Target, a DsrE family protein from Rhodospirillales: MMRVMGITLADRSFERAHHAFVLAAGALALGREVVLFGGGLSVAALCRDWSSLDDVGLDQMFQSRGVAGFETLRSAIFELGGEVLACEAGMKASGLTQADLCPSVRICGVTTFLERTIDAQILSL

Starting binder, a 115-residue nanobody: QLQLVESGGGLVQAGGSMRLSCAASRNIVFYPIGWHRQAPGKQRELVAKILAKRTSYADSVKGRFTISRDNTKNTVYLQMNSLKVEDTAVYYCAAEYLFTGDEYWGQGTQVTVSS

Here is the predicted structure of the unmutated complex.
């Protein structure tokens, strides 16, 4: 069984979230299990409406130059069965509820992420 | 450039089975790959899709068709069982590069199911 990849985000950066999605989708395509954890204000990247991220205009620029967009990569992660978690504390800090999140995203505490990623490869962005 | 070549089509009696192959010119690990079909006078429809170990199927073929891949041969297969006359179509292999969305299509292979 291949090692689980745990990926964490912490801020509102569109570009960091986009890159985390690239890494998650790639690892899933290689057959690895992925746990993606949006901590802090990065829960905004896991919302149906992600327009509150910083520098979201980069998305259209990326697509115009042949780079897969934010929605495309995120949909691939869900379709590939990536486990996507939103930090409960980050949700409270942002004033968000489950209704704001993409349907597949589960709200949890950081302890759930740590338990799921024992012996995992960890990437923090 | 990724090139895709379909093979395995032909004439089969209703209730029969057939396996289609889609040979890729390079490694396909980062490509969602699907089989699409187009019956005469109809729009092209996605039949089955595979990426990594995840598969999905159109309702009309679920339980009868199985998509699989062999990464060592850069080949994707569509096993079609319990064939019906309405499965008659040109079947196309298509791939999309995960990180750019660029699409690649084969030329198609005809499947004809006779009663």
């Amino acid at each position: 069984m291949m090692r689980v990849m745990g990926i964490t985000l912490a801020d509102r950066s569109f570009e960091r979230a986009h890159h985390a999605f690239v890494l998650a989708a790639g690892a899933l395509a290689l057959g690895r299990e992925v746990v993606l954890f949006g901590g802090g204000l990065s829960v905004a990247a896991l919302c149906r409406d992600w327009s509150s991220l910083d520098d979201v205009g980069l998305d259209q620029m990326f697509q115009s130059r042949g780079v897969a967009g934010f929605e495309t990569l995120r949909s691939a992660i869900f379709e590939l069965g990536g486990e996507v978690l939103a930090c409960e504390a980050g949700m409270k800090a942002s004033g968000l509820t489950q209704a704001d999140l993409c349907p597949s995203v589960r709200i949890c505490g950081v302890t759930t992420f740590l338990e799921r990623t024992i012996d995992a490869q960890i990437l923090s962005l | 450039q990724l090139q895709l070549v379909e093979s395995g089509g032909g004439l089969v009696q209703a209730g029969g089975s057939m396996r289609l192959s889609c040979a890729a010119s390079r490694n396909i690990v980062f490509y969602p790959i699907g089989w699409h079909r187009q019956a005469p006078g109809k729009q092209r429809e996605l039949v089955a899709k595979i990426l990594a170990k995840r598969t999905s199927y159109a309702d009309s073929v679920k339980g009868r068709f199985t998509i699989s891949r062999d990464n060592t041969k850069n080949t994707v297969y569509l096993q079609m069982n319990s064939l019906k006359v309405e499965d008659t179509a040109v079947y196309y292999c298509a791939a999309e590069y995960l990180f750019t969305g660029d699409e690649y299509w084969g030329q198609g292979t005809q499947v004809t199911v006779s009663s």

The site on the target is largely hydrophobic. One helical stretch presents Val22, Ala25, Gly26, Ala29 and Leu30, another presents Ala76, Glu79 and Leu80, and a loop at Gly66, Val67 and Ala68 offers exposed backbone. Residues are numbered sequentially along each chain, not by an antibody scheme. All structures and binding effects described here are computed predictions, and none has been measured.

The starting nanobody uses all three binding loops. In CDR1, Val29 rests on target Leu30, and Phe30 covers target Gly26, Ala29 and Leu30. In CDR2, Lys49 forms a salt bridge with target Glu79, Leu51 and Arg54 lie against target Leu80, and Ala52 meets target Ala29. In CDR3, Leu98 touches target Ala25 and Thr100 touches target Gly66, while Phe99 sits on target Val22 and Gly26 and makes a backbone hydrogen bond with target Ala68.

What does F30L+L98V do to the starting design?

Result: It is predicted to be strongly deleterious. Binder Phe30 and Leu98 originally cover the target helix between Ala25 and Leu30, and with both made smaller, the nanobody has no reliable placement. Glycine and alanine give that helix little protruding surface, so the binder probably has to supply the bulk.

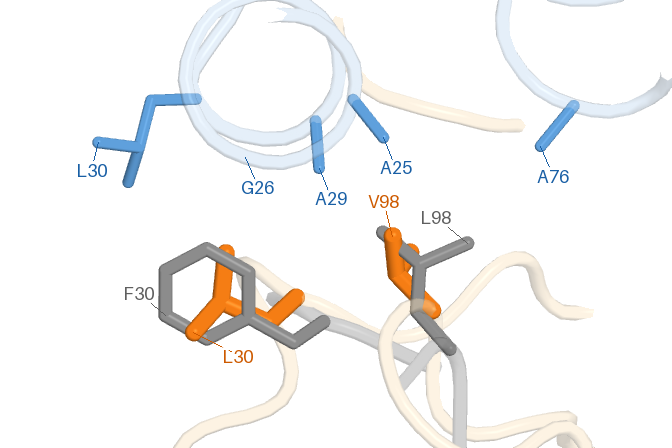
F30L+L98V is shown near target Ala25, Gly26, Ala29 and Leu30, with old side chains gray, new ones orange and target residues blue. Only one of the repeated predictions is pictured each time, with dashes for its possible hydrogen bonds; some don't hold up in repeat predictions, and the text doesn't count them.

How does the starting design respond to A52R+L98Y?

Result: A large loss is predicted. Binder Ala52 and Leu98 start out against target Ala29 and Ala25, respectively, but the variant has no dependable binding geometry. Arginine and tyrosine are both larger and more polar than the residues they replace, which may suit this close, nonpolar fit poorly.

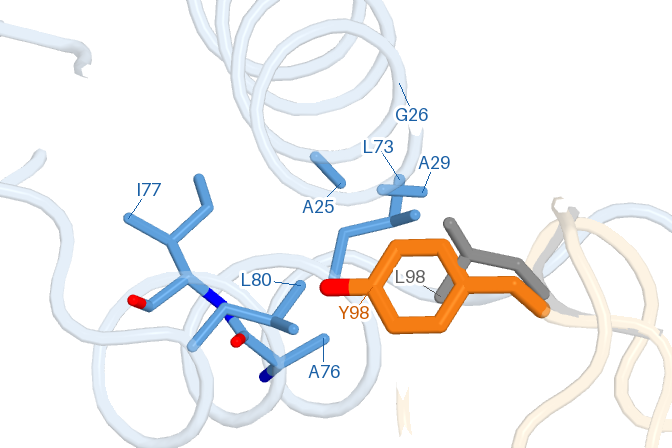
L98Y is overlaid on the earlier design's pose, near target Ala25, Leu73, Ala76 and Leu80.

What happens with V29A+A52W?

Result: The pair is computed to be unfavorable. The contacts of binder Val29 with target Leu30 and binder Ala52 with target Ala29 give way to an uncertain interface. Trimming the valine could remove useful packing, or the tryptophan could crowd the helix, and this variant cannot separate the two.

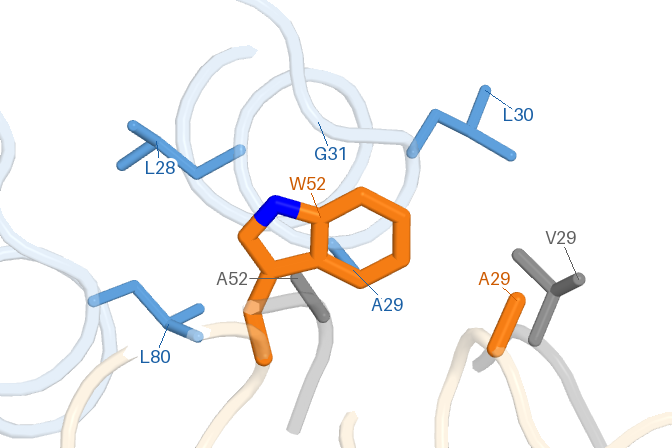
V29A+A52W appears beside target Leu28, Ala29, Leu30 and Leu80.

How does L51E+T100N compare with the starting design?

Result: It is predicted to be severely damaging. Binder Leu51 and Thr100 normally meet target Leu80 and Gly66, but no convincing complex emerges once they change. A plausible cause is the glutamate, which would put a negative charge beside the target's hydrophobic Leu80 and acidic Glu79, though the asparagine may contribute.

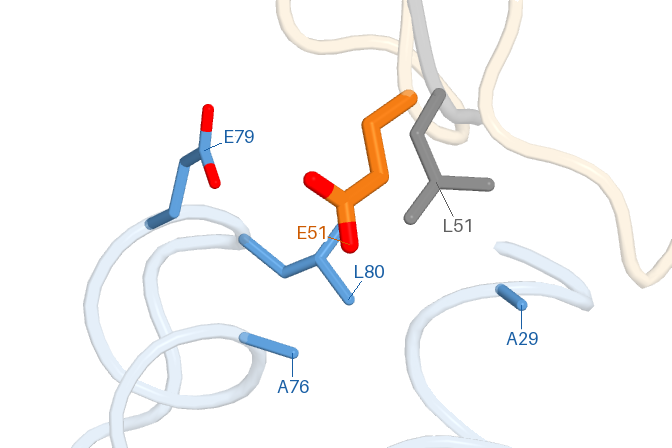
L51E is superimposed on the earlier design's pose, with target Ala76, Glu79 and Leu80.

What is the effect of V29W+L98I?

Result: These mutations are predicted to diminish binding. One puts a large ring where binder Val29 meets target Leu30, and the other moves a branch point in the side chain facing target Ala25. The resulting pose is too uncertain for contacts to be read. Both positions stay hydrophobic, suggesting that shape matters too.

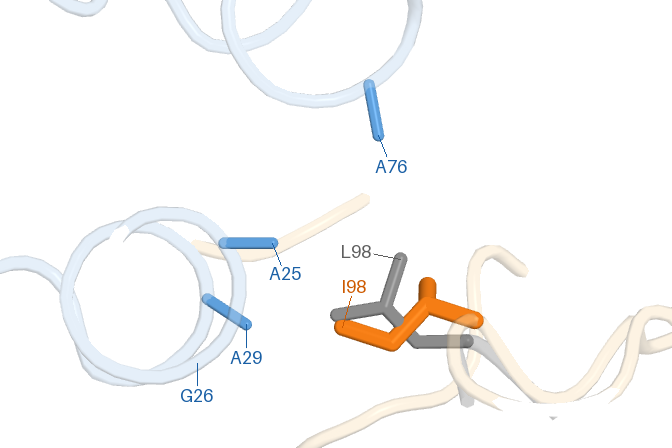
L98I is drawn with target Ala25, Gly26, Ala29 and Ala76.

Where does L51N+T100S leave the design?

Result: It is predicted to be neutral, so the starting design is kept. Binder Asn51 still lies against target Leu80, while Ser100 only grazes the target loop from Gly66 to Ala68. Binder Arg54 moves from target Leu80 to Glu79 and hydrogen bonds to its backbone. An uncharged polar residue thus seems acceptable at position 51 in this setting, perhaps helped by that rearrangement.

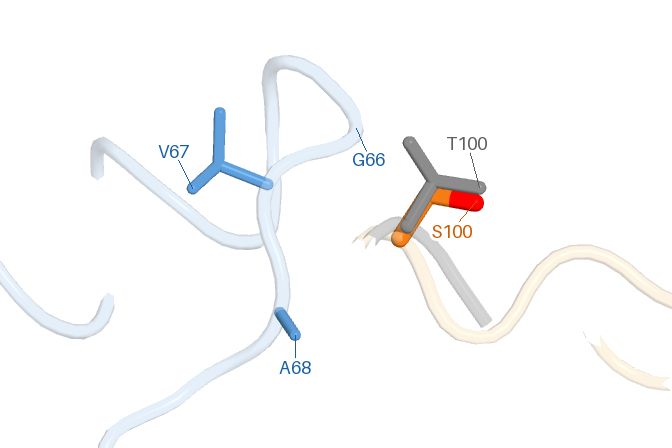
T100S is shown next to target Gly66, Val67 and Ala68.

What follows from L51I+G101T?

Result: There is a large predicted gain, and this variant becomes the best design so far. Binder Ile51 keeps the contact with target Leu80 and adds Glu79. Binder Gly101 has no steady partner, whereas Thr101 rests on target Gly66 and forms a backbone-to-backbone hydrogen bond with it. Threonine is less flexible than glycine and may hold CDR3 in a shape suited to that bond, but either mutation could account for the gain.

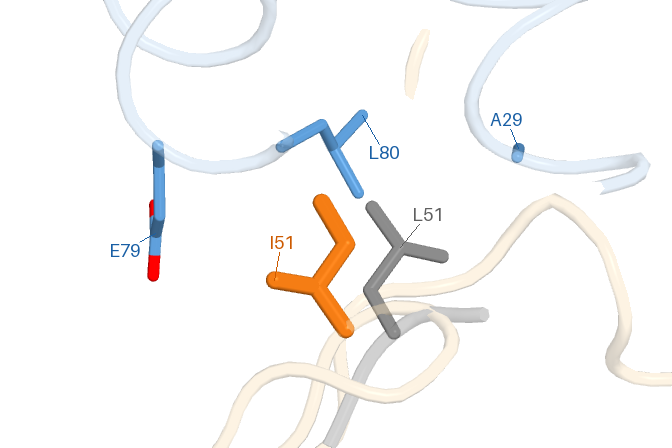
L51I is seen with target Ala29, Glu79 and Leu80.

With Ile51 and Thr101 carried forward in the binder, what does T100W+T101Y do?

Result: It is predicted to be deleterious. Binder Trp100 lies on target Val67, where Thr100 only brushes the loop. Binder Tyr101 keeps the backbone bond to target Gly66, spreads across the loop, and hydrogen bonds to target Gln63, Thr72 and the Gly69 backbone. These richer contacts do not explain the loss, although burying polar groups or straining CDR3 could offset them.

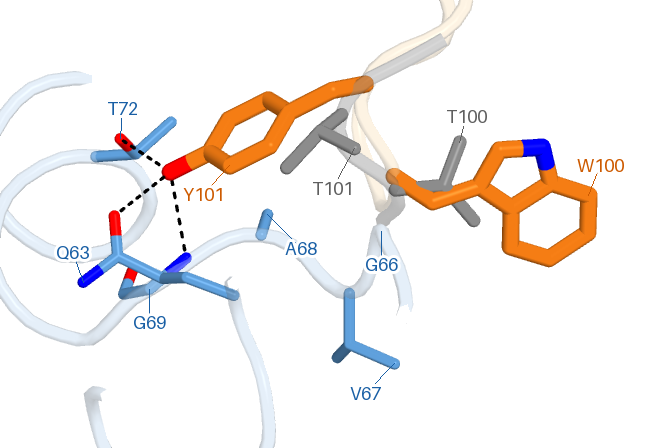
T100W+T101Y is displayed with target Gln63, Gly66, Val67, Gly69 and Thr72.

How does F30R+L98K fare?

Result: It is computed to be highly unfavorable. In the best design so far, binder Phe30 covers target Gly26, Ala29 and Leu30, and binder Leu98 lightly touches a nonpolar patch including target Ala25, Leu73 and Ala76. The variant finds no well-defined pose, plausibly because these target residues offer nothing to compensate two buried positive charges.

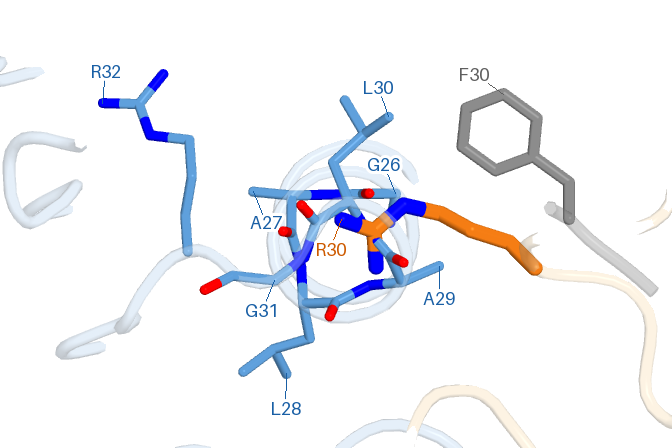
F30R is placed on the earlier design's pose, near target Gly26, Ala29, Leu30 and Arg32.

What comes of F99N+T101N?

Result: Binding is predicted to diminish sharply. Binder Phe99 and Thr101 supply the backbone bonds to target Ala68 and Gly66, and the mutated nanobody cannot be placed with confidence. Asparagine could in principle make the same backbone bonds, so the missing ring over target Val22 and Gly26 is a likely cause, though it is not isolated here.

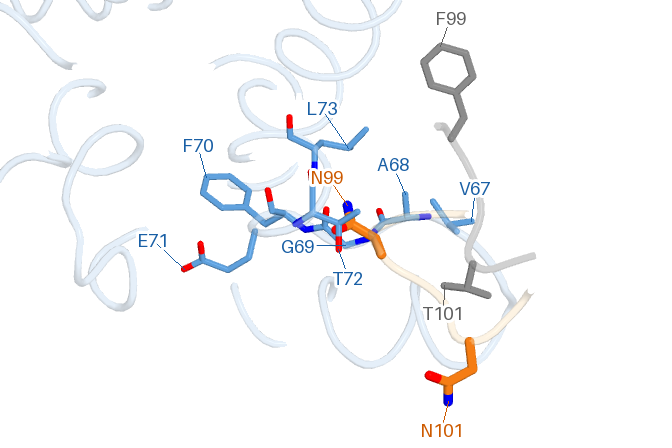
F99N+T101N is laid over the earlier design's pose, along the target stretch from Val67 to Leu73.

What difference does I51F+A52V make?

Result: The pair is predicted to be tolerated, with no clear change, and is not carried forward. Binder Phe51 keeps target Leu80 but trades Glu79 for Ala29. Binder Val52 presses on target Ala29 and Leu80, which Ala52 only skims, and binder Arg54 picks up target Glu79. This part of CDR2 appears to allow more than one hydrophobic arrangement.

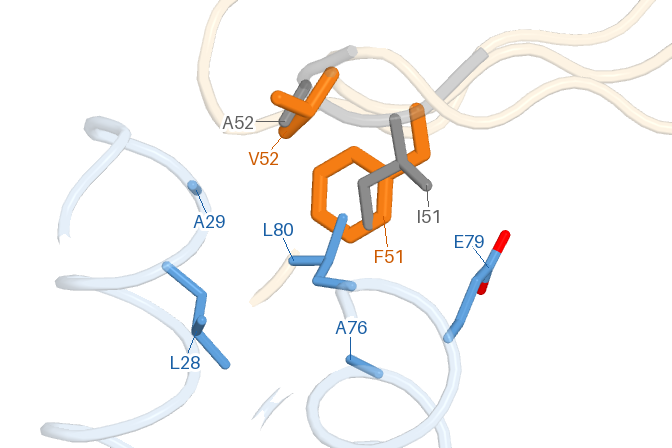
I51F+A52V is shown among target Ala29, Ala76, Glu79 and Leu80.

How does F30I+L98V compare with the best design so far?

Result: The predicted loss is large. Binder Phe30's packing on target Gly26, Ala29 and Leu30, and binder Leu98's light contacts nearby, are replaced by an unresolved interface. As with F30L+L98V, smaller aliphatic side chains seem unable to stand in for this pair. Both variants contain L98V, so the blame cannot be assigned to position 30 alone.

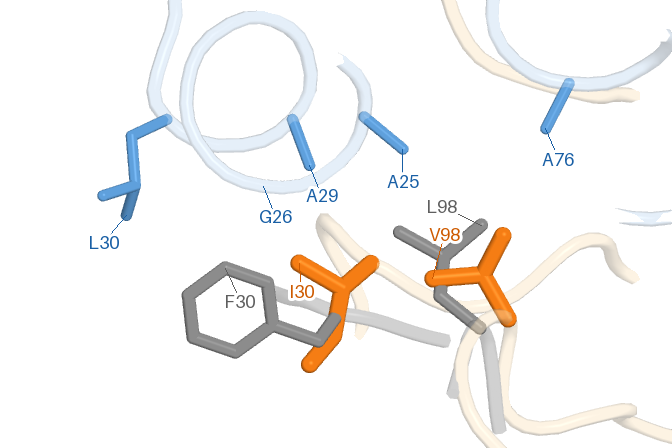
F30I+L98V appears with target Ala25, Gly26, Ala29 and Leu30.

What happens on introducing I51L+F99V?

Result: The variant is predicted to be strongly damaging. Binder Ile51 contacts target Glu79 and Leu80 and binder Phe99 covers target Val22 and Gly26, but no trustworthy pose survives their replacement. Since leucine at position 51 is compatible with the starting interface, suspicion falls on F99V. Valine may be too short to reach the surface that the ring covers.

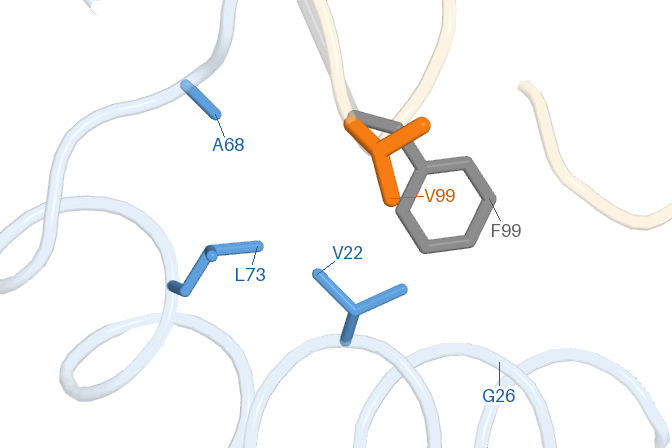
F99V is pictured near target Val22, Gly26, Ala68 and Leu73.

And what of I51N+L98I?

Result: This combination is computed to be very unfavorable. Binder Asn51 stays on target Leu80 and hydrogen bonds to Glu79, and binder Ile98 settles on target Ala25. Binder Val29 and Lys53 also gain contacts, but Arg54 shifts from target Leu80 to Glu79, and binder Lys49 loses its salt bridge. The new hydrogen bond may be a poor substitute for that charge pair. Asn51 also occurs in a neutral variant, so L98I or the removal of Ile51 may matter more than asparagine itself.

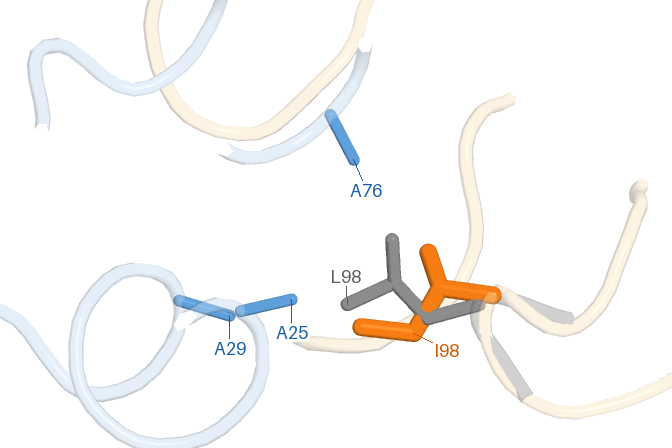
L98I is shown alongside target Ala25, Ala29 and Ala76.

How does the design respond to K49F+A52V?

Result: A loss is predicted. Binder Phe49 cannot form the salt bridge to target Glu79 and finds no lasting contact. Binder Val52 meets target Ala29 and Leu80, but binder Ile51 comes away from target Glu79 and Leu80, and binder Arg54 again swaps Leu80 for Glu79. A52V is tolerated alongside I51F, so the lysine's removal is the likelier cause, perhaps because its salt bridge positions CDR2.

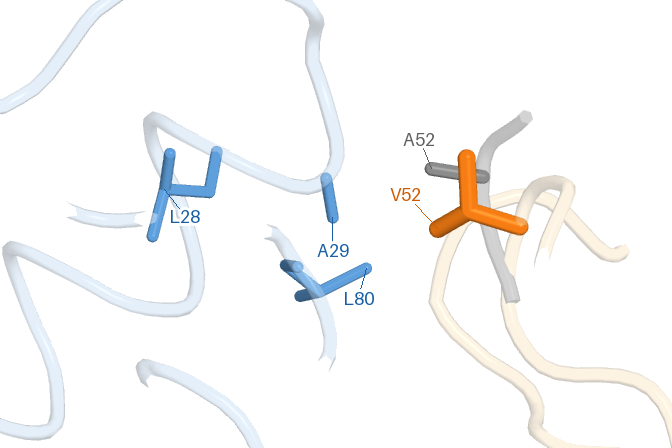
A52V is drawn beside target Leu28, Ala29 and Leu80.

What is the outcome of K53D+E96K?

Result: It is predicted to be beneficial, and both mutations join the best design so far. Neither binder position has a steady target contact before or after, although binder Arg54 gains a hydrogen bond to the backbone of target Leu80. Direct contacts leave the gain largely unexplained. The charge reversals may act through loop conformation or longer-range electrostatics.

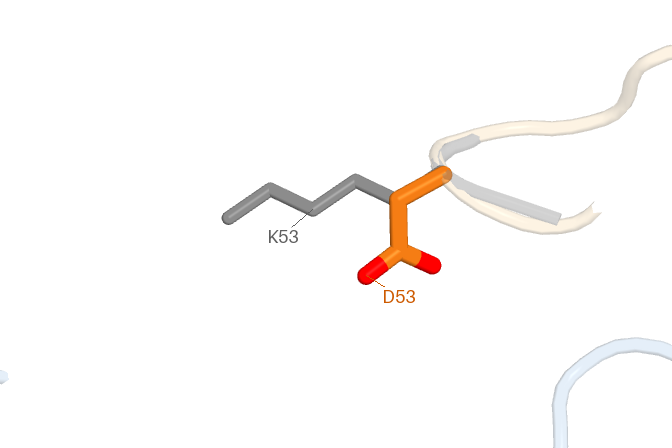
K53D is shown with no target residue close enough to be drawn.

With Asp53 and Lys96 now in the binder, how does T100Y+T101Y fare?

Result: It is computed to be unfavorable. Binder Tyr100, like Thr100, makes only glancing contact with the target loop. Binder Tyr101 again retains the bond to target Gly66 and adds packing and hydrogen bonds around target Gln63, Gly69 and Thr72. The contacts do not account for the loss, and because Tyr101 comes with an aromatic residue at position 100 both times, either could be responsible.

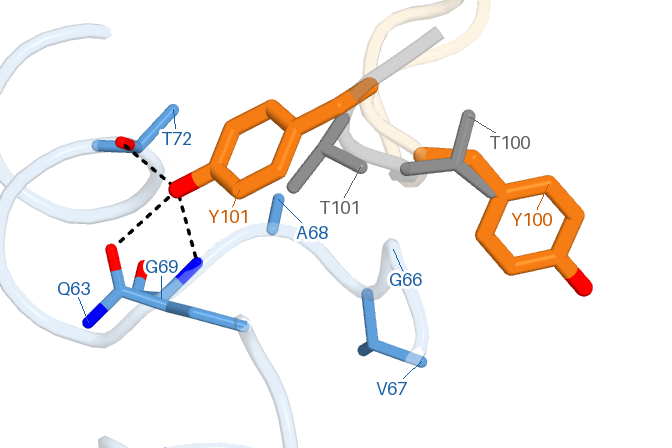
T100Y+T101Y is seen with target Gln63, Gly66, Val67, Ala68 and Thr72.

What does P32A+A52G do?

Result: It is predicted to boost binding, and both mutations are kept. Binder position 32 has no steady target contact as either proline or alanine. Binder Ala52 skims target Leu28, Ala29 and Leu80, whereas Gly52 brushes only Leu80. Binder Ile51 now reaches target Ala76, while binder Arg54 loses its hydrogen bond to target Leu80. The smaller, more flexible residues may let the loops settle more closely, though their separate effects are unknown.

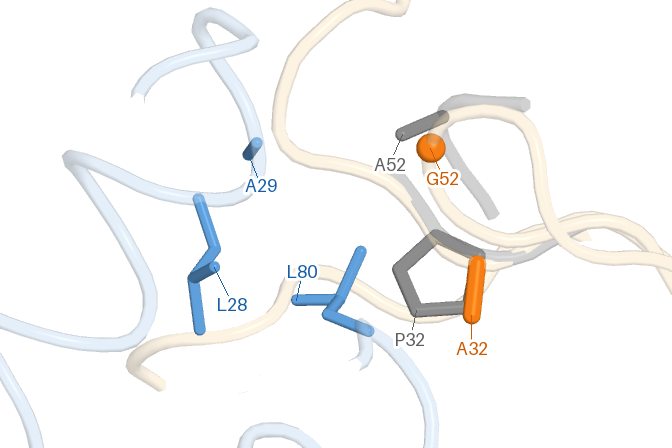
P32A+A52G is displayed with target Leu28, Ala29 and Leu80.

The best design overall carries P32A+L51I+A52G+K53D+E96K+G101T, with a confidently modelled interface and a large predicted gain over the start.

Its sequence: QLQLVESGGGLVQAGGSMRLSCAASRNIVFYAIGWHRQAPGKQRELVAKIIGDRTSYADSVKGRFTISRDNTKNTVYLQMNSLKVEDTAVYYCAAKYLFTTDEYWGQGTQVTVSS

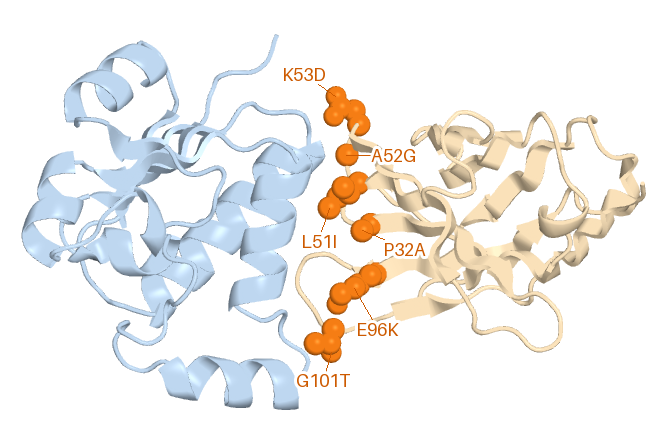
The whole final complex has the target in pale blue and the binder in pale orange, with side chains that differ from the start as orange spheres.

Against this target, the predictions favor a hydrophobic center supported by a few polar links. Binder Phe30 and Phe99 lay aromatic rings on the target helix from Val22 to Leu30, and binder Leu98 is best retained despite its light contacts. Every variant that replaces one of these three is a predicted loss, although each carries two mutations. In CDR2, the favored arrangement has Lys49 paired with target Glu79, a hydrophobic Ile51 against target Ala76, Glu79 and Leu80, Arg54 on target Leu80, and a small residue at position 52. In CDR3, Phe99 and Thr101 bond through their backbones to target Ala68 and Gly66. Binder Ala32, Asp53 and Lys96 accompany predicted gains without steady contacts of their own.

The predictions argue against charged or smaller side chains in the hydrophobic center, an acidic residue at binder position 51, very bulky residues at 52, removal of Lys49, and paired aromatics at 100 and 101, even when those rings add contacts.